# Designing a nanobody against Listeriaceae pyruvate kinase

The target is pyruvate kinase from Listeriaceae, possibly a single domain of it.

Target sequence: MKKAILDQVEDGKAVFLLEPNQQTWTIPQAELPAGIHEGSSVIIQGKKITLDTKTTAENKARIAAKLEQLRNKK

Starting nanobody, numbered sequentially: QLQLVESGGGLVQAGGSMRLSCAASRNLRNFEAGWHRQAPGKQRELVAKILLGVTAYADSVKGRFTISRDNTKNTVYLQMNSLKVEDTAVYYCAAEYVLLGSDYWGQGTQVTVSS

A model of the two together, with the target as the first chain:
């Protein structure tokens, strides 16, 4: 069982960054499960990719907080 | 995993302009990118940063410097106008992968502003 983030979908490929080393793992875009988008955190078990809904929501909140800091010079 | 290479530095007269470029080895979409500088005998300081189109600047450069990015070229720019001698420093490109907190730094490019 490995945790990853879908980093980008480009040129028909979905590129994941595996945690913690940020090693890339690439699959065809056609094999990407529905509901998983750039920025989604996932759990990988063999060939099965499932959305980590809690981590994905936490990451979205983190990005939003960081953007607010930038708008306020922090 | 991410390589950053700065370019565009050099010698410029006070009041002049210069544009720095930071070429990244991959897409910076999920990165907070920025420029830092270190003058001789001083600590490294933040100059500007950008995340998802939102920018922030050090007070000492506001109105004179502009950070921007071109995602199609994986490149971050720093446009420096109205340069002063005190802007003389080594300028570093930096990027943080926001979701994992990993920091990456370039090797730096020298900017020298002469009077």
């Amino acid at each position: 069982m490995k945790k990853a983030i879908l980093d980008q979908v480009e040129d028909g490929k979905a590129v994941f960054l595996l945690e913690p080393n940020q090693q890339t793992w690439t699959i065809p875009q056609a094999e990407l499960p529905a509901g998983i988008h750039e920025g989604s955190s996932v759990i990988i078990q063999g060939k099965k990719i499932t959305l980590d809904t809690k981590t994905t929501a936490e990451n979205k909140a983190r990005i939003a907080a960081k953007l607010e800091q930038l708008r306020n010079k922090k | 995993q991410l390589q950053l290479v700065e370019s565009g530095g050099g010698l410029v007269q006070a009041g002049g302009s210069m544009r720095l470029s930071c070429a990244a080895s991959r897409n910076l979409r999920n990165f907070e990118a920025g420029w830092h500088r270190q003058a001789p005998g001083k600590q490294r300081e933040l100059v500007a940063k950008i995340l998802l189109g939102v920018t922030a600047y050090a007070d000492s450069v506001k109105g004179r410097f502009t950070i921007s990015r071109d995602n199609t070229k994986n490149t971050v720019y720093l446009q420096m106008n109205s340069l002063k001698v005190e802007d003389t420093a080594v300028y570093y490109c930096a990027a943080e992968y926001v979701l994992l907190g990993s920091d990456y730094w370039g090797q730096g490019t020298q900017v020298t502003v002469s009077s």

All structures and binding effects here are computed rather than measured, and may be mistaken.

## Round 1

The edit is leucine 99 to phenylalanine in the binder's CDR3, where leucine touches target Ile5, Asn59 and Ile63 and makes a backbone hydrogen bond to Arg62. The call: predicted binding is up from the starting design, and the edit stays. The ring keeps the packing and adds target Gly39, probably filling the site better, although the hydrogen bond drops out.

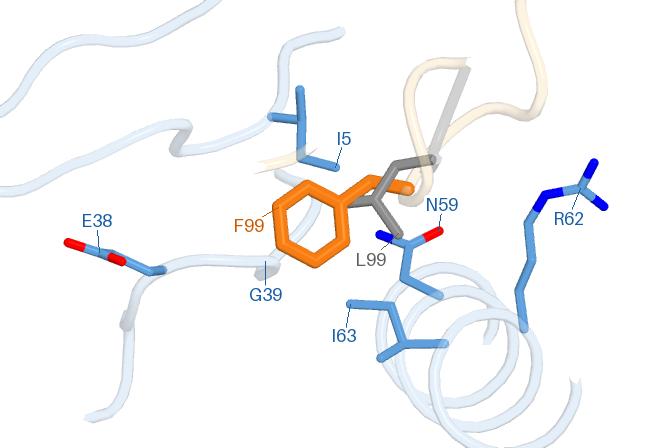
Leucine 99 (gray, old) to phenylalanine (orange, new), with target Ile5, Gly39, Asn59 and Ile63 in blue. These views use one predicted model apiece and draw its polar contacts as dashes; the text goes by what most predictions agree on, which may be fewer bonds.

## Round 2

CDR2 takes leucine 51 to methionine and alanine 56 to lysine. The leucine rests on target Lys66, Leu67 and Leu70, the alanine on Leu70 and Lys73. The modelled variant binds neither better nor worse than the best design so far and is dropped. Methionine trades target Leu70 for Ile63, perhaps an even exchange, while lysine keeps alanine's contacts but nears Lys73's like charge.

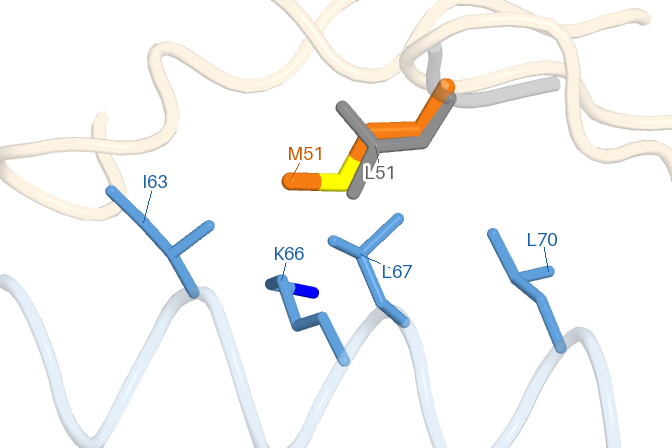
Leucine 51 to methionine, with target Ile63, Lys66, Leu67 and Leu70.

## Round 3

Glycine 101 to serine alters a CDR3 residue that only grazes target Arg62. In the prediction, this leaves the binder no more or less sticky, so glycine stays. Serine finds no lasting partner.

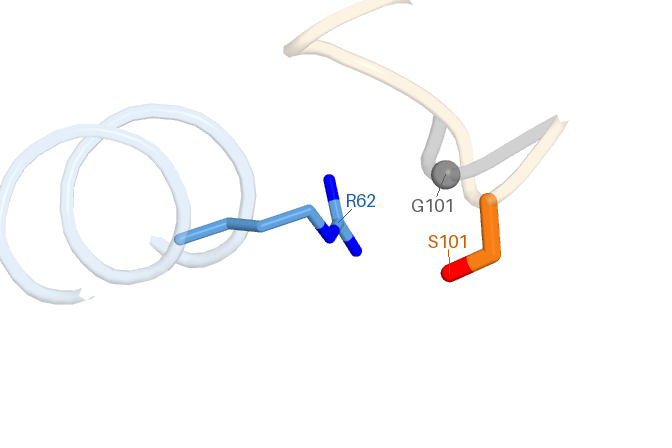
Glycine 101 to serine, with target Arg62.

## Round 4

The CDR2 edits are leucine 51 to threonine and valine 54 to tyrosine. Both old residues touch target Leu67 and Leu70, with leucine also on Lys66 and valine on Arg71. Predicted affinity decreases, and neither edit is kept. Tyrosine hydrogen-bonds to the target backbone at Leu70 and Lys73, but threonine holds only Leu70. Both lose Leu67, which may outweigh the new bonds.

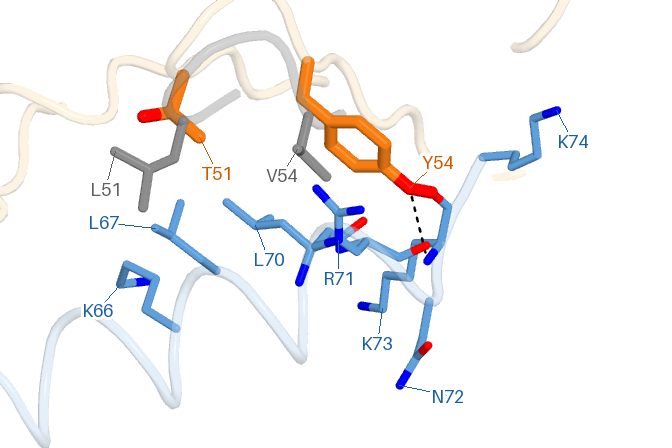
Leucine 51 to threonine and valine 54 to tyrosine, with target Leu67, Leu70 and Lys73.

## Round 5

This round pairs arginine 29 to asparagine (CDR1) with leucine 100 to asparagine (CDR3). The arginine forms salt bridges with target Glu10 and Glu38; the leucine touches Ile5. The interface is expected to become neither stronger nor weaker, so both are set aside. The bridges vanish, perhaps offset by binder Asn100 hydrogen-bonding to target Glu19 while retaining Ile5.

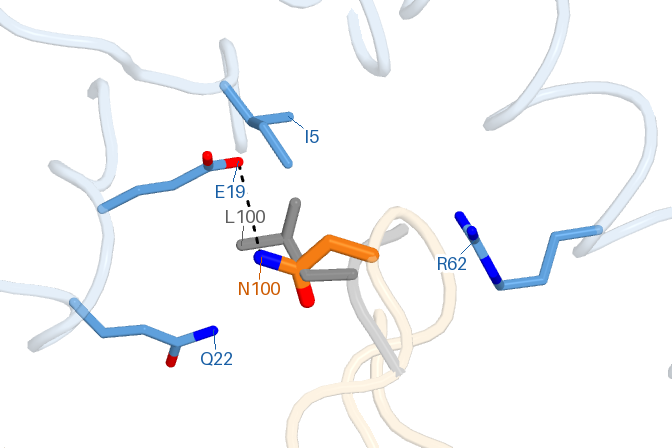
Leucine 100 to asparagine, with target Ile5 and Glu19.

## Round 6

The edits are asparagine 30 to phenylalanine (CDR1) and leucine 100 to phenylalanine. The asparagine hydrogen-bonds to target Asp7; the leucine touches Ile5. Together they push predicted binding sharply upward, and both carry forward.

Binder Phe30 lies against target Glu38 and Gly39. Binder Phe100 spreads across target Ile5, Leu17, Leu18, Glu19, Pro20 and Gln22, with a backbone hydrogen bond to Gln22. Burying more surface probably outweighs the lost polar contacts, though neither edit can be credited alone.

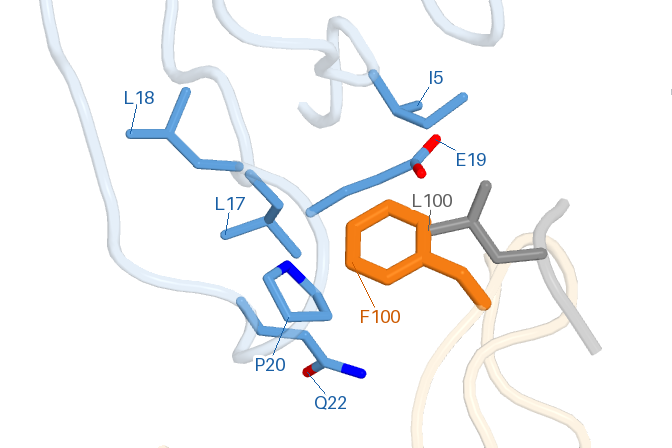
Leucine 100 to phenylalanine, with target Ile5, Leu17, Pro20 and Gln22.

## Round 7

CDR2 takes leucine 52 to phenylalanine and alanine 56 to threonine. The leucine touches target Leu67, the alanine Leu70 and Lys73. The call: predicted binding is flat, and neither stays. Phenylalanine adds target Ile63 while threonine loses Lys73, changes that may cancel.

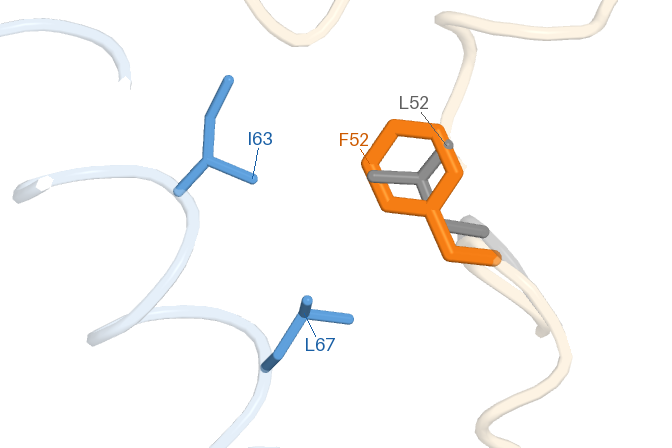
Leucine 52 to phenylalanine, with target Ile63 and Leu67.

## Round 8

The CDR3 edits are tyrosine 97 to histidine and phenylalanine 100 to leucine. Both old rings contact target Ile5, Leu17 and Gln22, and tyrosine hydrogen-bonds to Asp7. The modelled variant looks like a much worse binder than the best design so far and is discarded. Histidine only skims tyrosine's partners, and leucine loses target Leu18 and Pro20. The smaller side chains likely underfill this patch.

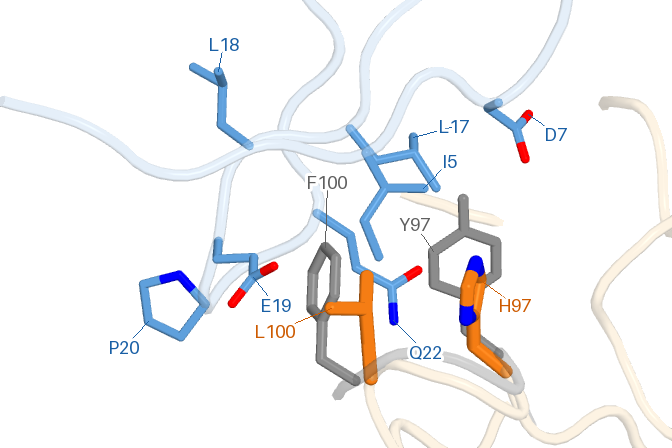
Tyrosine 97 to histidine and phenylalanine 100 to leucine, with target Ile5, Asp7 and Gln22.

## Round 9

Valine 98 to tryptophan changes a CDR3 residue that touches target Ile63 and makes a backbone hydrogen bond to Arg62. This renders the binder less sticky in the prediction, so valine stays. Tryptophan contacts target Asn59, Arg62 and Ile63, but the hydrogen bond goes and binder Phe99 loses target Ile63, suggesting crowding.

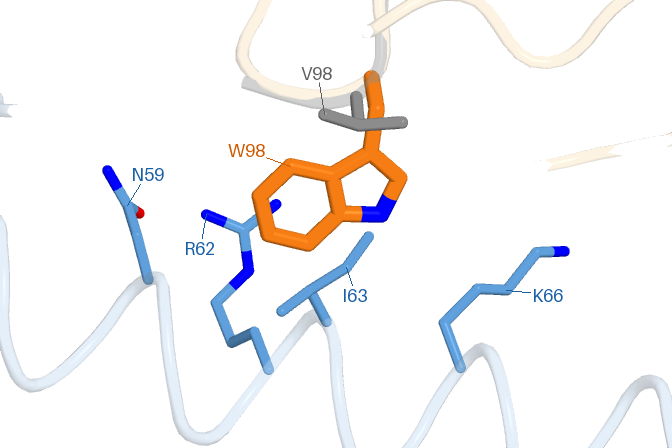
Valine 98 to tryptophan, with target Asn59, Arg62 and Ile63.

## Round 10

Asparagine 27 to proline (CDR1) accompanies glycine 101 to glutamate. The asparagine hydrogen-bonds to target Gln8; the glycine brushes Pro20 and Gln22. Computed affinity decreases steeply, and both are dropped. Proline shifts onto target Asp7 and Thr24, glutamate finds no stable contact, and binder Tyr97 loses target Asp7. Either edit could distort its loop by restricting the backbone.

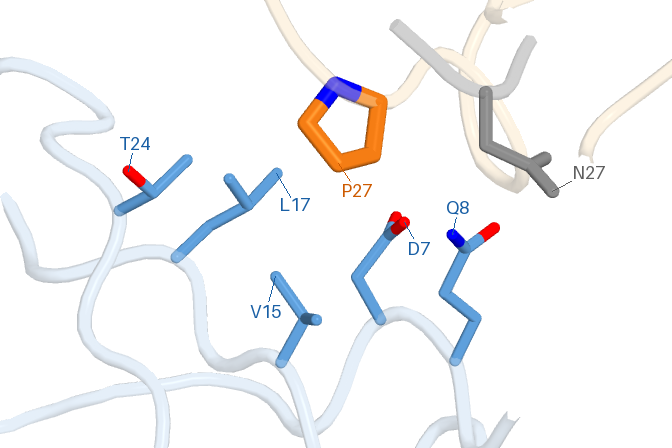
Asparagine 27 to proline, with target Asp7, Gln8 and Thr24.

## Round 11

The edits are phenylalanine 99 to leucine and phenylalanine 100 to leucine. The rings share target Ile5, the first extending to Gly39 and the helix, the second to the stretch around Pro20. The interface is predicted to become much weaker, so both rings stay. The leucines lose target Gly39 and Leu17 through Pro20, suggesting that hydrophobicity without reach is insufficient.

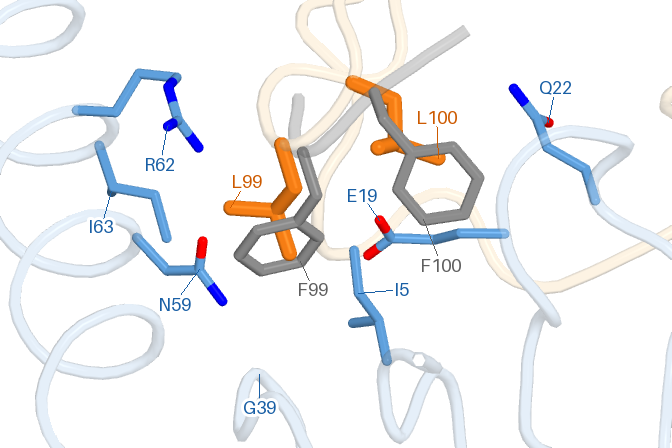
Phenylalanines 99 and 100 to leucine, with target Ile5, Gln22, Gly39 and Ile63.

## Round 12

CDR3 takes tyrosine 97 to lysine and valine 98 to glutamine. The tyrosine covers target Ile5, Asp7, Leu17 and Gln22; the valine meets Arg62 and Ile63. The pair pushes predicted binding far downward and is rejected. Glutamine preserves valine's contacts, whereas lysine offers only a salt bridge to target Asp7, probably a poor substitute for ring packing.

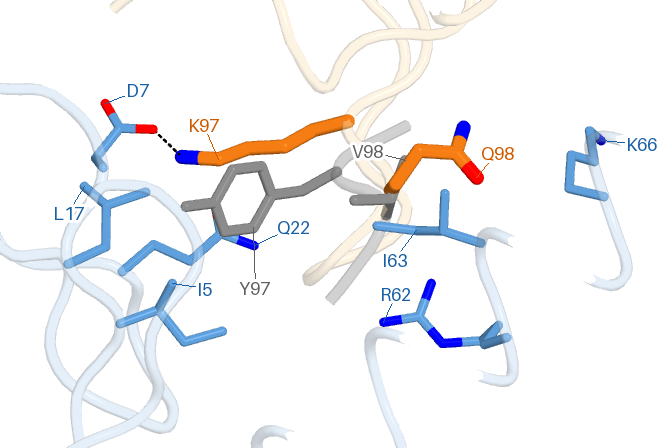
Tyrosine 97 to lysine and valine 98 to glutamine, with target Asp7, Leu17 and Ile63.

## Round 13

The CDR1 edits are arginine 26 to leucine and phenylalanine 31 to tryptophan. The arginine touches target Leu17 and hydrogen-bonds to Gln22, which the phenylalanine hardly reaches. The call: predicted binding is up, and both join the best design so far. Leucine makes little contact, but tryptophan settles against target Gln22, plausibly through its larger ring. Binder Gln1 and Tyr104 also gain contacts with target Asn21.

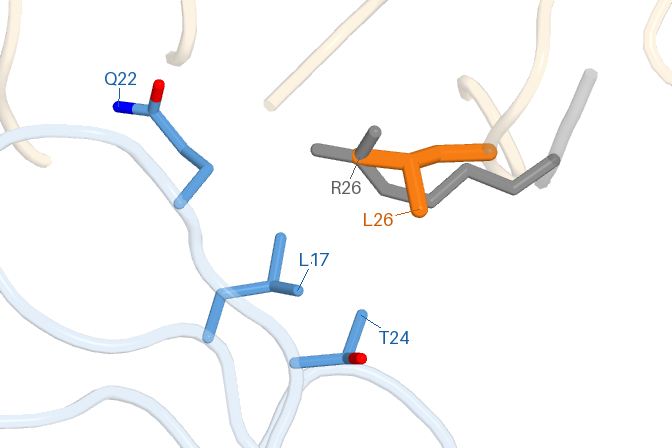
Arginine 26 to leucine, with target Leu17, Gln22 and Thr24.

## Round 14

Leucine 51 to methionine comes with phenylalanine 99 to tryptophan. The leucine touches target Lys66, Leu67 and Leu70; the phenylalanine touches Ile5, Gly39, Asn59 and Ile63. The modelled variant looks like a far worse binder and is dropped. Methionine shifts as in round 2, while tryptophan retains only target Asn59. Since methionine appears tolerated in that round, an oversized tryptophan is the likelier cause.

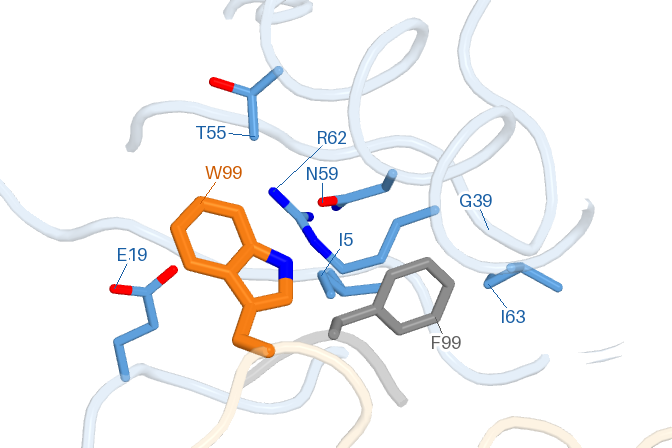
Phenylalanine 99 to tryptophan, with target Ile5, Gly39, Asn59 and Ile63.

## Round 15

Tryptophan 31 to phenylalanine changes the CDR1 ring resting on target Gln22. This renders the binder far less sticky in the prediction, so tryptophan stays. Phenylalanine scarcely reaches that glutamine. This lone edit supports tryptophan's role in round 13, though the contacts hardly explain so large a loss.

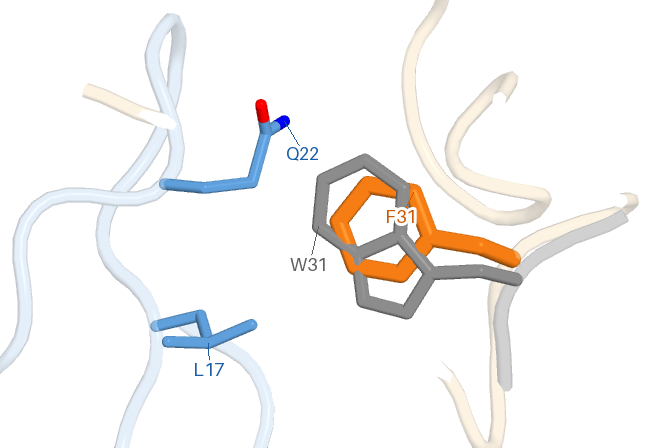
Tryptophan 31 to phenylalanine, with target Leu17 and Gln22.

## Round 16

The edits are leucine 26 to glutamine and leucine 51 to tryptophan. The first leucine grazes target Gln22 and Thr24; the second sits on Lys66, Leu67 and Leu70. Predicted affinity decreases greatly, and neither is kept. Glutamine brushes target Leu17, tryptophan trades Leu70 for Ile63, and the binder loses packing against Gln8 and Asn21. Methionine makes the same trade in round 2, so tryptophan's bulk or a disturbed CDR1 may be responsible.

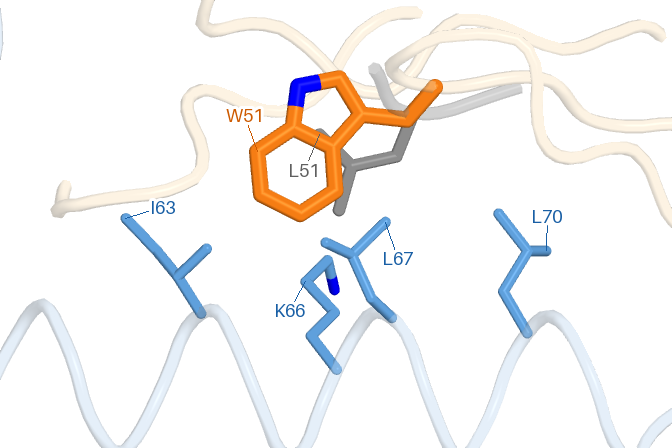
Leucine 51 to tryptophan, with target Ile63, Lys66, Leu67 and Leu70.

## Round 17

Tyrosine 97 to histidine and phenylalanine 100 to leucine recur, now alongside binder Leu26 and Trp31. Between them, the old rings cover target Ile5, Asp7, Leu17 through Pro20, and Gln22. The interface is expected to become much weaker, and the edits are discarded. Histidine again makes only glancing contact and leucine misses target Leu18 and Pro20, so the revised CDR1 apparently cannot compensate.

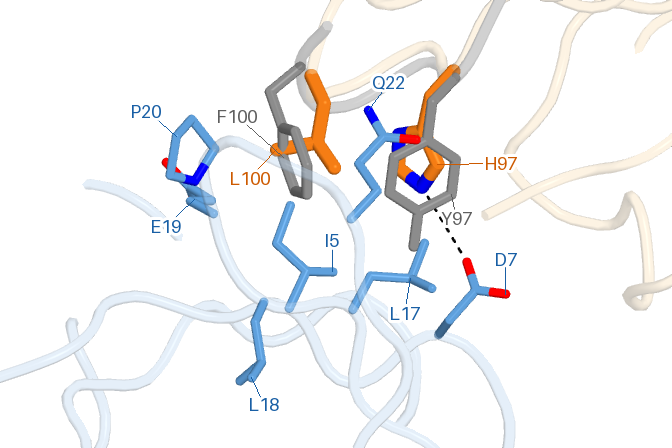
Tyrosine 97 to histidine and phenylalanine 100 to leucine, with target Asp7, Leu18 and Pro20.

## What the predictions favor

The best design overall comes from round 13 and is predicted to bind far better than the start. It carries Leu26, Phe30, Trp31, Phe99 and Phe100.

Final sequence: QLQLVESGGGLVQAGGSMRLSCAASLNLRFWEAGWHRQAPGKQRELVAKILLGVTAYADSVKGRFTISRDNTKNTVYLQMNSLKVEDTAVYYCAAEYVFFGSDYWGQGTQVTVSS

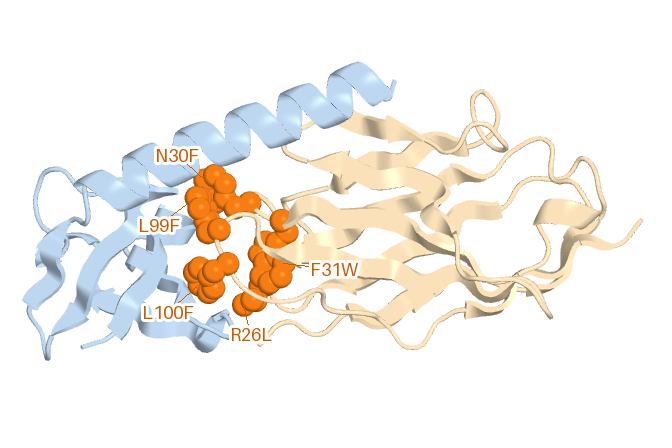
The final complex, with the target pale blue, the binder pale orange and the changed side chains as orange spheres.

The predictions favor an aromatic CDR3: tyrosine at 97 to pack and hydrogen-bond at target Asp7, phenylalanine at 99 between target Ile5 and Ile63, and phenylalanine at 100 across the target loop around Pro20. In CDR1 they favor tryptophan at 31 against target Gln22 and phenylalanine at 30, although binder positions 30, 97 and 100 are only tested in paired edits. Aliphatic binder Leu51 and Val54 suit the target helix at Leu67 and Leu70.

Extra bulk is not always favored. The predictions argue against tryptophan at binder position 98 and, from paired edits, at 51 and 99. They also disfavor shrinking the rings at 31, 97, 99 and 100, and combining proline at 27 with glutamate at 101.